# A minibinder meets a bacterial kinase, side chain by side chain

The target is a non-specific serine/threonine protein kinase from an Armatimonadota bacterium, or possibly one domain of it.

Target sequence: MDYQDDVVELRIPRKPEYVSVARLAVSGIAGRMDFSYDEVEDIKLAMGEACTSAMKDVAPEFAASPLTVRYEREAQRLTIEVINPGGARSTSKAPESLPPDEPISRLLMEVLMAEVDVFEDADRNLHVRMVKYASREDE

Starting minibinder: NLPLDDVTIIRLEEDGAEKERRLRRAVAKAPIARYYVENSNLSKSQIAAVLRFLNEAFGDVRLGVERKDGKTYFTVRDLDAQ

Folding the sequences together gives this model.
């Protein structure tokens, strides 16, 4: 990782109104890059889904733990990572009533972003990492 | 699987302008809760355009998209809905 690239890290409370703060931050960061208006909107939608999903499915012992939203900007590459303490909830919750308040919409993020990776770390944090390239080619 | 109640299913053509008109009609008829907009094999750019339209049309909602049986479905849910 290049420590000299711009990194912005937010910690937001687990309340839906704070997703807008993360959206403002990414708008400011992406606005300084060669993204079109539509691409910035795609980034905001994908990040918003990751954040909203994390806020709706949290184990009670992690309810006071904020989400971390990390932005890493390189010349033509923006990486956004949503880090959700307790999101890995390997302890099976009894399947609550078939409510459709479902896990993260992977397809939505994969459609809007060039790369999407969802993984758990050793501390039971769920990471949703997304990448978008400002140039026309993404690989 | 999401329930299909209160869902307007439309078949979108590959034409972006016709797709937008069909979505505008679906949005105008359906309350904000849940719905699918059924489409055959949309490209990623077409799906992104639909998501942007739905986001602008509804605002504070949770959007979803999934592929099932060779078709693309969109969901729109109230952030407060349980």
């Amino acid at each position: 990782m290049d420590y000299q690239d711009d990194v912005v890290e937010l910690r937001i409370p687990r309340k839906p109104e704070y997703v807008s703060v993360a959206r403002l931050a990414v708008s400011g960061i992406a606005g300084r890059m060669d993204f079109s208006y539509d691409e910035v909107e795609d980034i905001k939608l994908a990040m918003g889904e990751a954040c909203t999903s994390a806020m709706k499915d949290v184990a009670p012992e992690f309810a006071a733990s904020p989400l971390t939203v990390r932005y890493e900007r390189e010349a033509q590459r923006l990486t956004i990572e949503v880090i959700n303490p307790g999101g890995a909830r390997s302890t099976s919750k009894a399947p609550e009533s078939l409510p459709p308040d479902e896990p993260i919409s992977r397809l939505l993020m994969e459609v809007l972003m060039a790369e999407v990776d969802v993984f758990e770390d050793a501390d039971r944090n769920l990471h949703v990492r997304m990448v978008k390239y400002a140039s026309r080619e993404d690989e | 699987n999401l329930p299909l109640d209160d869902v307007t299913i439309i078949r979108l053509e590959e034409d972006g302008a016709e797709k937008e008109r069909r979505l505008r009609r679906a949005v105008a008829k359906a309350p904000i809760a849940r719905y699918y907009v059924e489409n055959s094999n949309l490209s990623k750019s077409q799906i992104a355009a639909v998501l942007r339209f739905l986001n602008e049309a509804f605002g504070d909602v949770r959007l979803g998209v999934e592929r099932k049986d060779g078709k693309t479905y969109f969901t729109v849910r109230d952030l407060d809905a349980q």

Every structure and outcome here is a computer prediction, and none has been tested at the bench.

## The binder's fourth strand and tail

The first mutant changes R to I at position 62, on the binder's fourth strand, and is predicted to bind far worse than the starting design. R62 forms a salt bridge with target E49 and rests against target T52. Isoleucine is short, branched and uncharged, and with it the binder has no reliable placement on the target. Arginine's reach and charge probably help anchor this strand. The starting design remains the reference, meaning the best design so far, on which each new mutant is built.

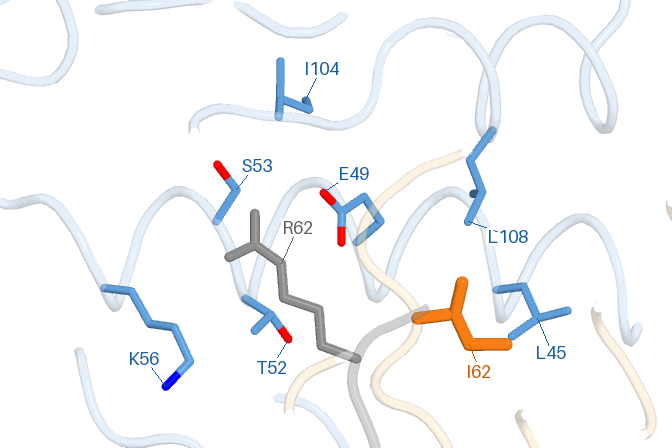
R to I at binder position 62, with the old side chain in gray, the new one in orange, and target residues including E49, T52 and S53 in blue. Dashes in these pictures mark polar contacts in a single prediction; the description keeps to bonds found in a majority of the models.

Changing Q to Y at position 82, the tip of the binder's tail, leaves predicted binding about the same. Glutamine only grazes K56 in a target loop, whereas the tyrosine ring lies against it. A chain end is often mobile, which may be why the closer contact earns nothing. The edit is not kept.

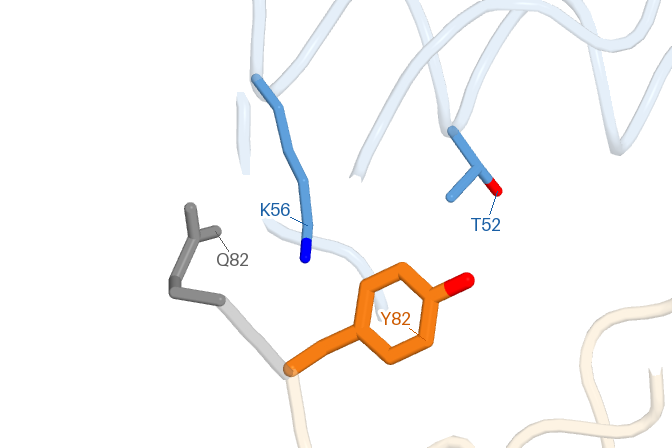
Q to Y at binder position 82, beside target T52 and K56.

The next mutant pairs L to V at position 63 with V to A at position 65, and it is predicted to bind much worse. Both sit on the fourth strand, where L63 brushes target L45, E49 and L108, and V65 nestles against target L107 and L108. With the smaller side chains, no convincing complex emerges. Lost hydrophobic packing is a likely cause, though the edits cannot be judged separately.

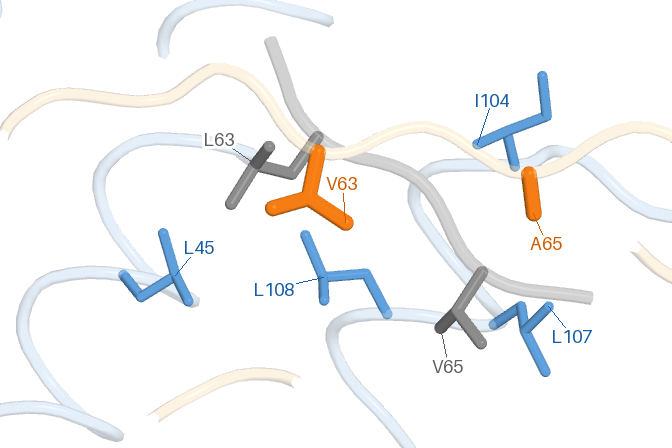
L to V at binder position 63 and V to A at position 65, with target L45, I104, L107 and L108.

## Along the binder's helix

With I to W at position 47, in the helix, the binder is predicted to bind far worse. I47 sits against target V111, a match between compact aliphatic side chains, while the tryptophan version cannot be placed with any certainty. Tryptophan is hydrophobic too, so the trouble is plausibly the size and shape of its ring.

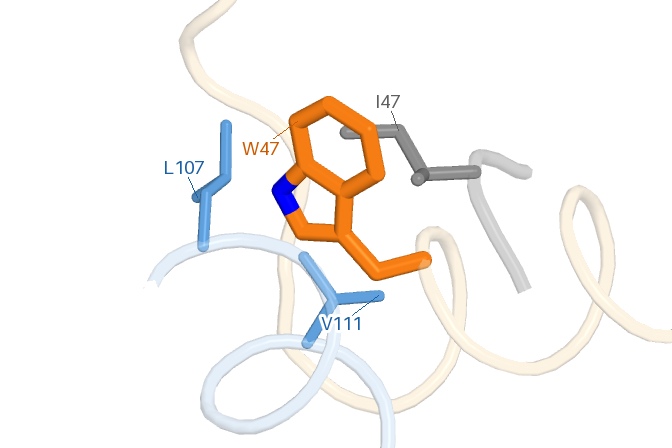
I to W at binder position 47, near target L107 and V111.

One turn earlier in the helix, K to Q at position 44 gives a mutant that is predicted to bind worse. Both lysine and glutamine lean on target V111, so the contacts do not explain the drop. Losing a positive charge near an acidic target surface might contribute, although K44 makes no salt bridge to it.

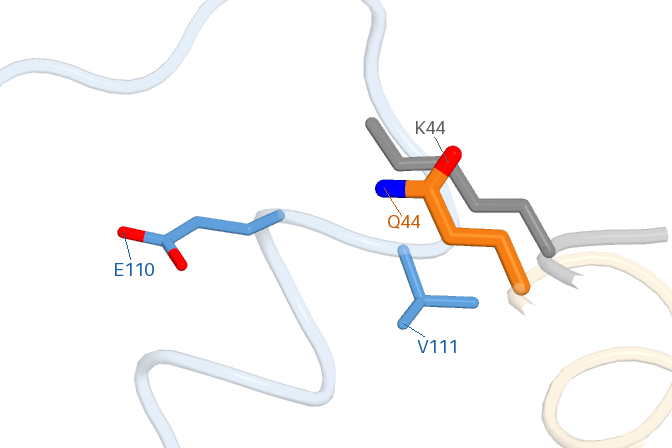
K to Q at binder position 44, next to target E110 and V111.

Swapping L to P at position 51 makes predicted binding much worse. Binder L51 fits against target L108 and L112, and the mutant finds no dependable binding position. Proline offers less hydrophobic surface and lacks the backbone NH that a helix uses for hydrogen bonding, so it may damage both the contact and the helix. The starting design is still the reference.

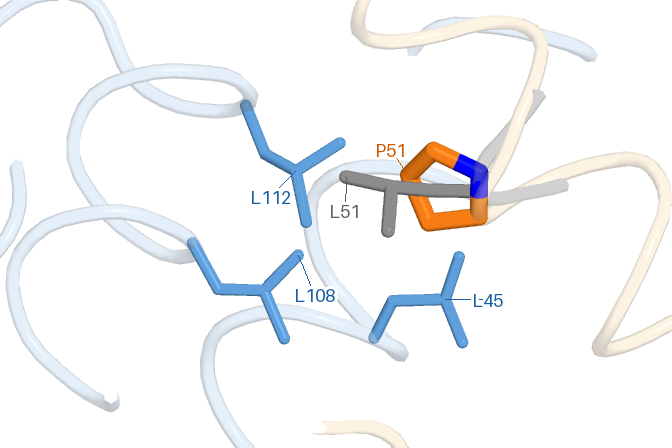
L to P at binder position 51, facing target L45, L108 and L112.

A mutant combining E to R at position 56 with D to N at position 80 is predicted to bind better. Near the end of the binder's helix, E56 has no lasting contact, while R56 just reaches target Y37 and D38. Its neighbor N55 also gains a hydrogen bond to target E41. Position 80, in a loop, has no stable partner in either form.

Turning a negative charge positive beside the target's acidic D38, E41 and D42 is an appealing explanation. However, both edits remove an acid, and neither is tested alone. This mutant becomes the reference, carrying both forward.

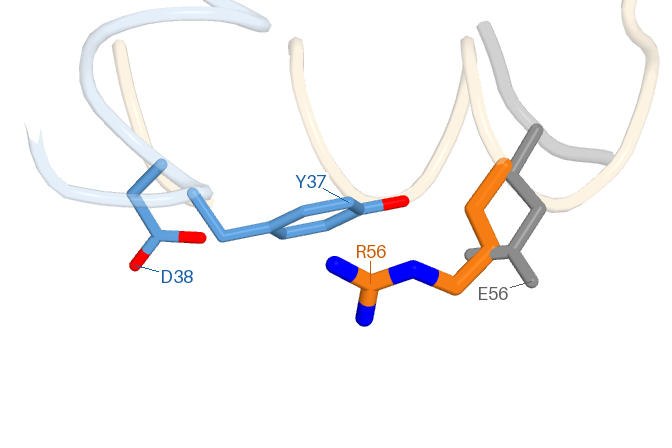
E to R at binder position 56, close to target Y37 and D38.

On this new background, N to D at position 55 is predicted to bind about equally well. Binder N55 hydrogen-bonds to target E41 and touches target L45. D55 keeps the L45 contact but trades the hydrogen bond for a salt bridge with target R23. Binder K44 and R52 also pick up packing against target V111 and E41, respectively. The gains and losses may simply cancel, and the reference keeps N55.

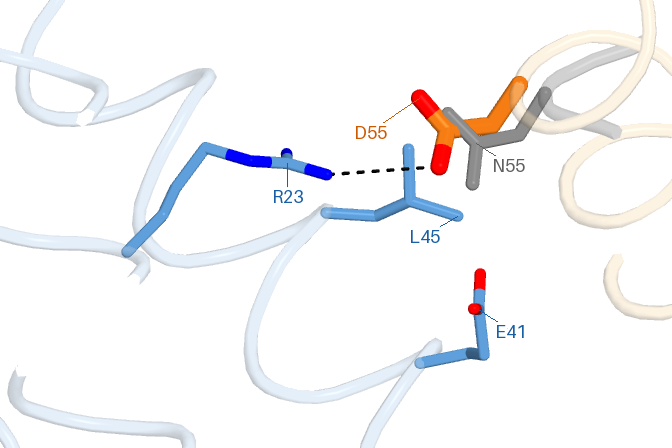
N to D at binder position 55, among target R23, E41 and L45.

## The contact face and the scaffold around it

Changing D to G at position 15 makes no real difference to predicted binding. Neither residue holds a contact with the target from this binder loop. Elsewhere, binder K44 settles onto target V111 while binder N55 loses its hydrogen bond to target E41, which suggests that these contacts can come and go at little net cost. The edit is left behind.

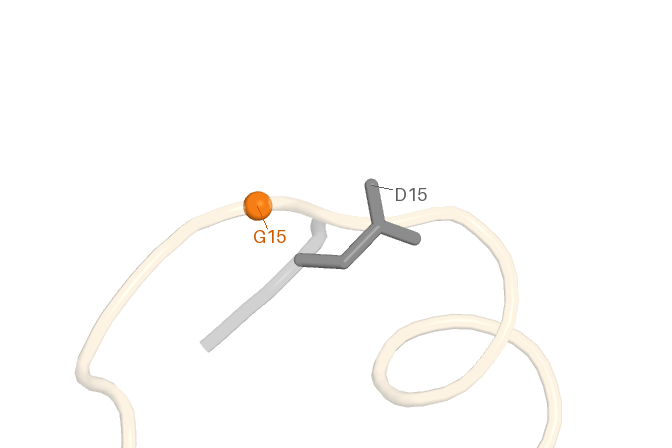
D to G at binder position 15, with no target residue close enough to show.

Together, R to Q at position 52 and E to S at position 66 yield a mutant predicted to bind far worse. In the reference, R52 extends from the helix, lies against target D38 and forms salt bridges with D38 and D42. E66, on the fourth strand, only skims target L107. The mutant has no well-defined bound arrangement. Neutral glutamine cannot replace those salt bridges, making it the natural suspect, but the serine may contribute too.

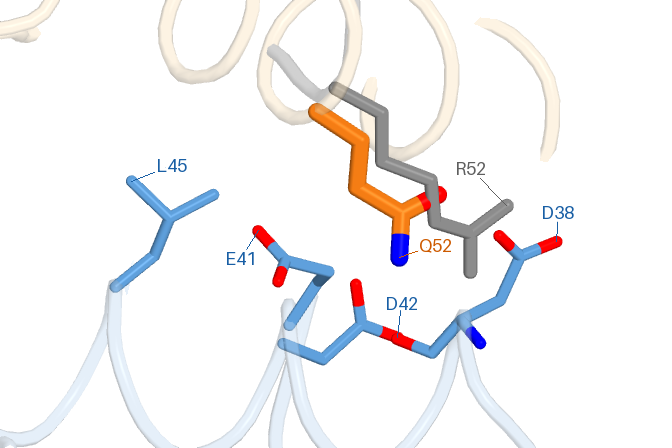
R to Q at binder position 52, opposite target D38, E41, D42 and L45.

The mutant with A to P at position 30 is predicted to bind better. This binder loop position has no sustained contact with the target before or after, so contacts offer no explanation. Proline restricts the backbone, and in a loop that already has a suitable shape it could steady the fold. P30 is carried into the new reference.

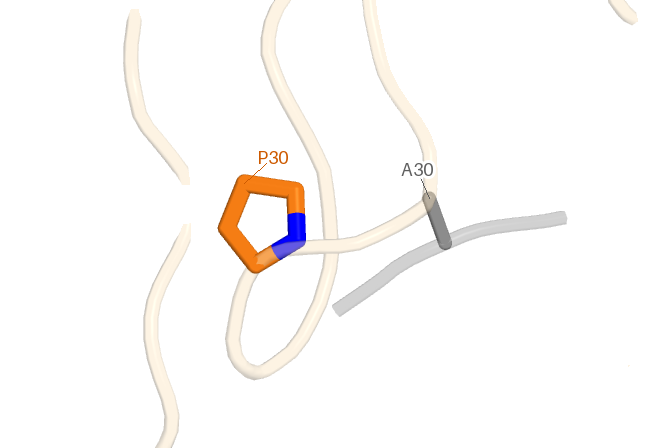
A to P at binder position 30, with no target residue in close range.

Next comes I to V at position 32, on the binder's third strand, which is predicted to bind better. Neither side chain engages the target, so again the contacts leave the result unexplained. Valine keeps the branching that suits a strand and is one carbon smaller, perhaps easing the binder's own packing. This mutant takes over as the reference.

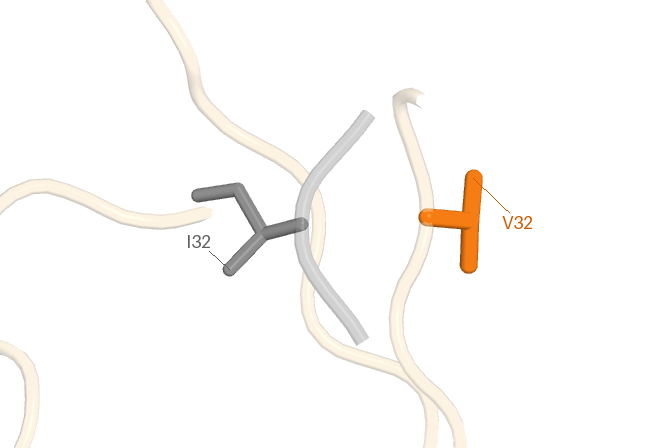
I to V at binder position 32, too far from the target for its residues to appear.

Making E to D at position 38 along with D to L at position 78 leaves the binder predicted to bind much worse. These sites, in a loop and on the fifth strand, have no regular contact with the target in either version, yet the interface rearranges. Binder L51 leaves target L108 and L112, and binder V65 loses a backbone hydrogen bond to target S105. Instead, binder L63 meets target L45, and binder F74 meets target L107 and L108.

One or both edits may alter how the fold presents its binding face, with the new packing a poor substitute for the old. Neither is kept.

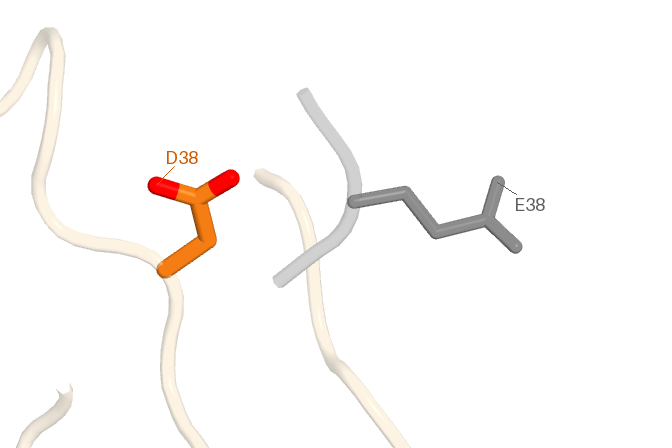
E to D at binder position 38, with no target residue nearby.

A change of Y to F at position 35, on the third strand, is predicted to bind worse. It removes only a hydroxyl group, and neither ring has a stable target contact. Binder R67 slips off target L107, binder K44 gains contact with target V111, and binder R62 is no longer close to the like charge of target K56. These mixed shifts give no clear cause, although the hydroxyl might support the binder's own structure. Y35 stays.

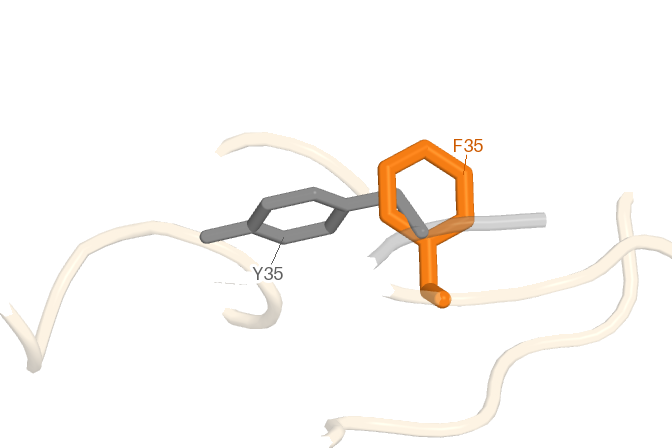
Y to F at binder position 35, where no target residue is near enough to draw.

## Facing the target's acidic helix

With R to L at position 52 as its only edit, the mutant is predicted to bind worse. The arginine's salt bridges to target D38 and D42 disappear, and the binder sits differently, with L52 against target L108. Leucine finds a hydrophobic partner, but that apparently does not make up for the lost charge pairing. This suggests that R52 helps set the binder's orientation.

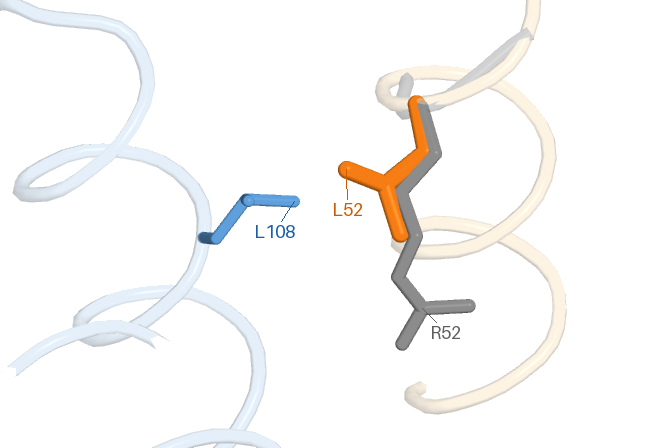
R to L at binder position 52, shown with target L108.

Pairing R to F at position 52 with R to N at position 67 makes predicted binding far worse. In the reference, R52 pairs with target D38 and D42, while R67 on the fourth strand lies along target L107. The mutant yields no trustworthy complex. Phenylalanine brings the acids no countercharge, and asparagine lacks arginine's long aliphatic stem, so either edit could contribute.

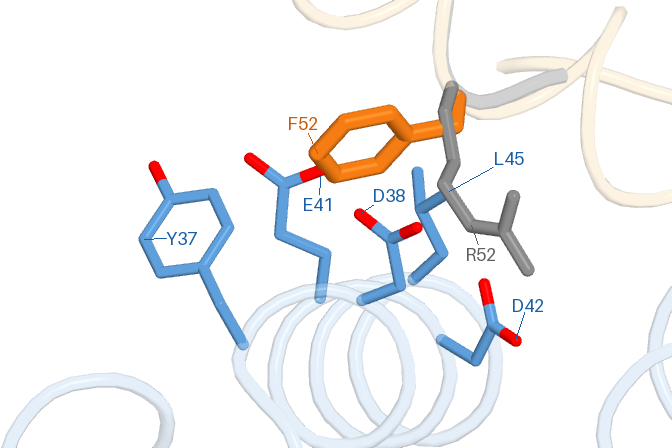
R to F at binder position 52, near target Y37, D38, E41, D42 and L45.

The edit N to D at position 55 returns, now on the reference containing P30 and V32, and predicted binding is essentially unchanged. Both side chains rest on target L45. This time D55 lies near the like charge of target E41, with no salt bridge to target R23. The preserved packing may matter more here than the charge. The reference again keeps N55.

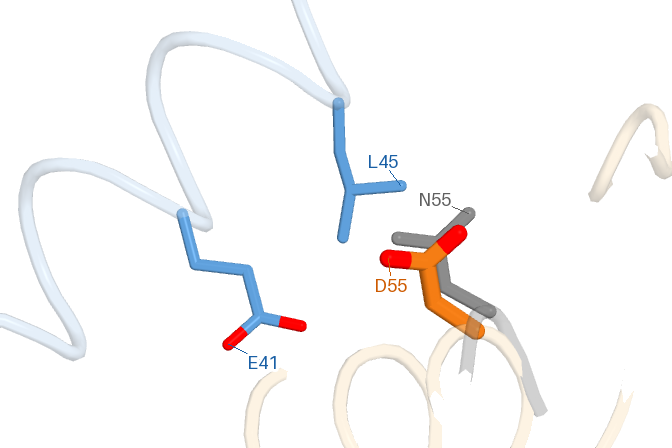
N to D at binder position 55, alongside target E41 and L45.

A mutant carrying R to K at position 52 and R to E at position 56 is predicted to bind far worse. In the current reference, R56 forms salt bridges with target D38 and E41, adjoining those from R52 to target D38 and D42. In the mutant the binder shifts, and neither K52 nor E56 holds on to the target. Glutamate is probably repelled by the acids, and lysine may not reproduce arginine's broad hydrogen-bonding group. Whether lysine alone would serve remains open.

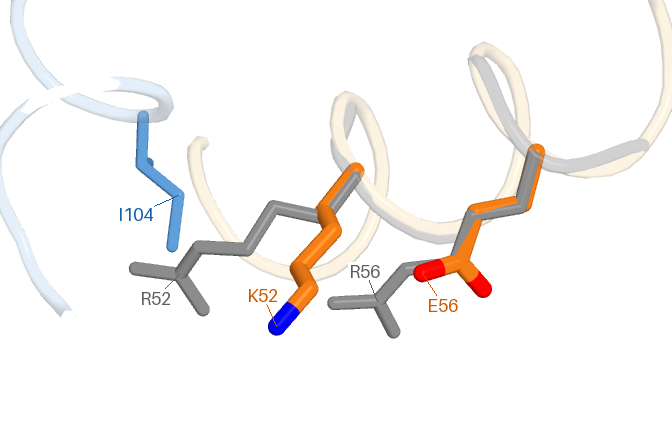
R to K at binder position 52 and R to E at position 56, with target I104.

Combining R to V at position 52 with R to I at position 62 gives a binder predicted to bind much worse, with no clear resting place on the target. Beyond R52's salt bridges to target D38 and D42, it gives up R62's salt bridge to target E49, its packing against T52 and S53, and its hydrogen bond to the backbone of P103. The result agrees with the earlier single edits, where a hydrophobic replacement at either site is costly. The reference stands.

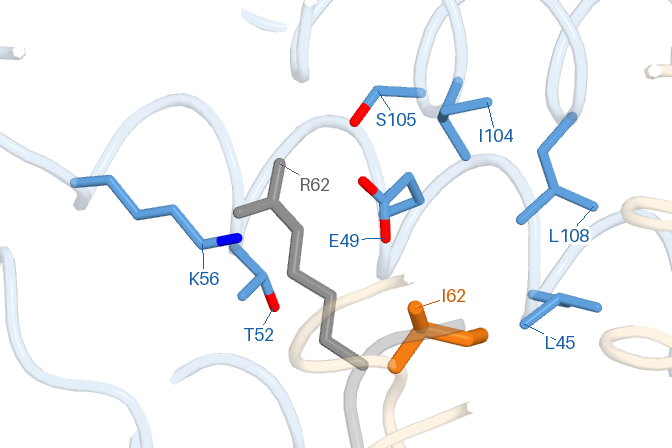
R to I at binder position 62, with target residues including E49, T52, K56 and I104.

## The whole interface

The best design carries A to P at position 30, I to V at position 32, E to R at position 56 and D to N at position 80. It is predicted to bind far better than the starting design, and its interface is modelled with confidence.

Final minibinder: NLPLDDVTIIRLEEDGAEKERRLRRAVAKPPVARYYVENSNLSKSQIAAVLRFLNRAFGDVRLGVERKDGKTYFTVRDLNAQ

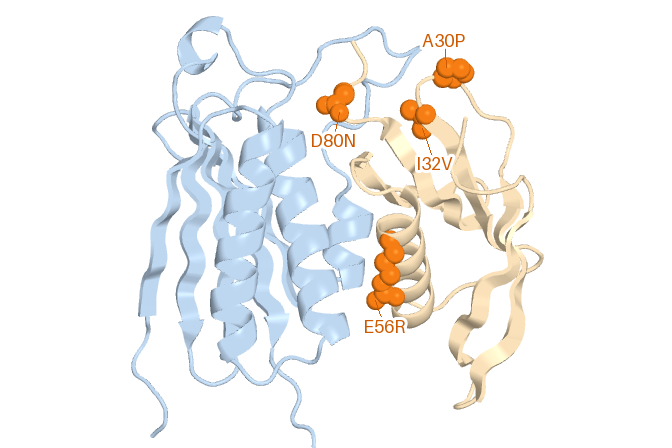
The whole final complex, with the target in pale blue, the binder in pale orange, and side chains that differ from the start as orange spheres.

## What this target wants from a binder

The predictions favor long, positive side chains opposite the target's acids. Binder R52 pairs with target D38 and D42, binder R56 with target D38 and E41, and binder R62 with target E49. Single edits support arginine at positions 52 and 62, while the evidence at position 56 comes only from paired edits.

Against the target's hydrophobic patch, they favor medium-sized aliphatic side chains: binder I47 on target V111, binder L51 on target L108 and L112, and binder V65 on target L107 and L108. V65 also makes a backbone hydrogen bond to target S105, and binder R67 adds cover over target L107. Binder position 55, resting on target L45, accepts either asparagine or aspartate. Away from the contacts, the predictions prefer P30, V32 and Y35 in the binder, possibly for the sake of its fold.

They disfavor uncharged replacements for binder R52 or R62, tryptophan at position 47, proline in the helix at position 51, glutamine at position 44, and shrinking positions 63 and 65 together. Residues outside the interface deserve care as well, since the paired edits at positions 38 and 78 sharply weaken predicted binding without making any lasting contact of their own.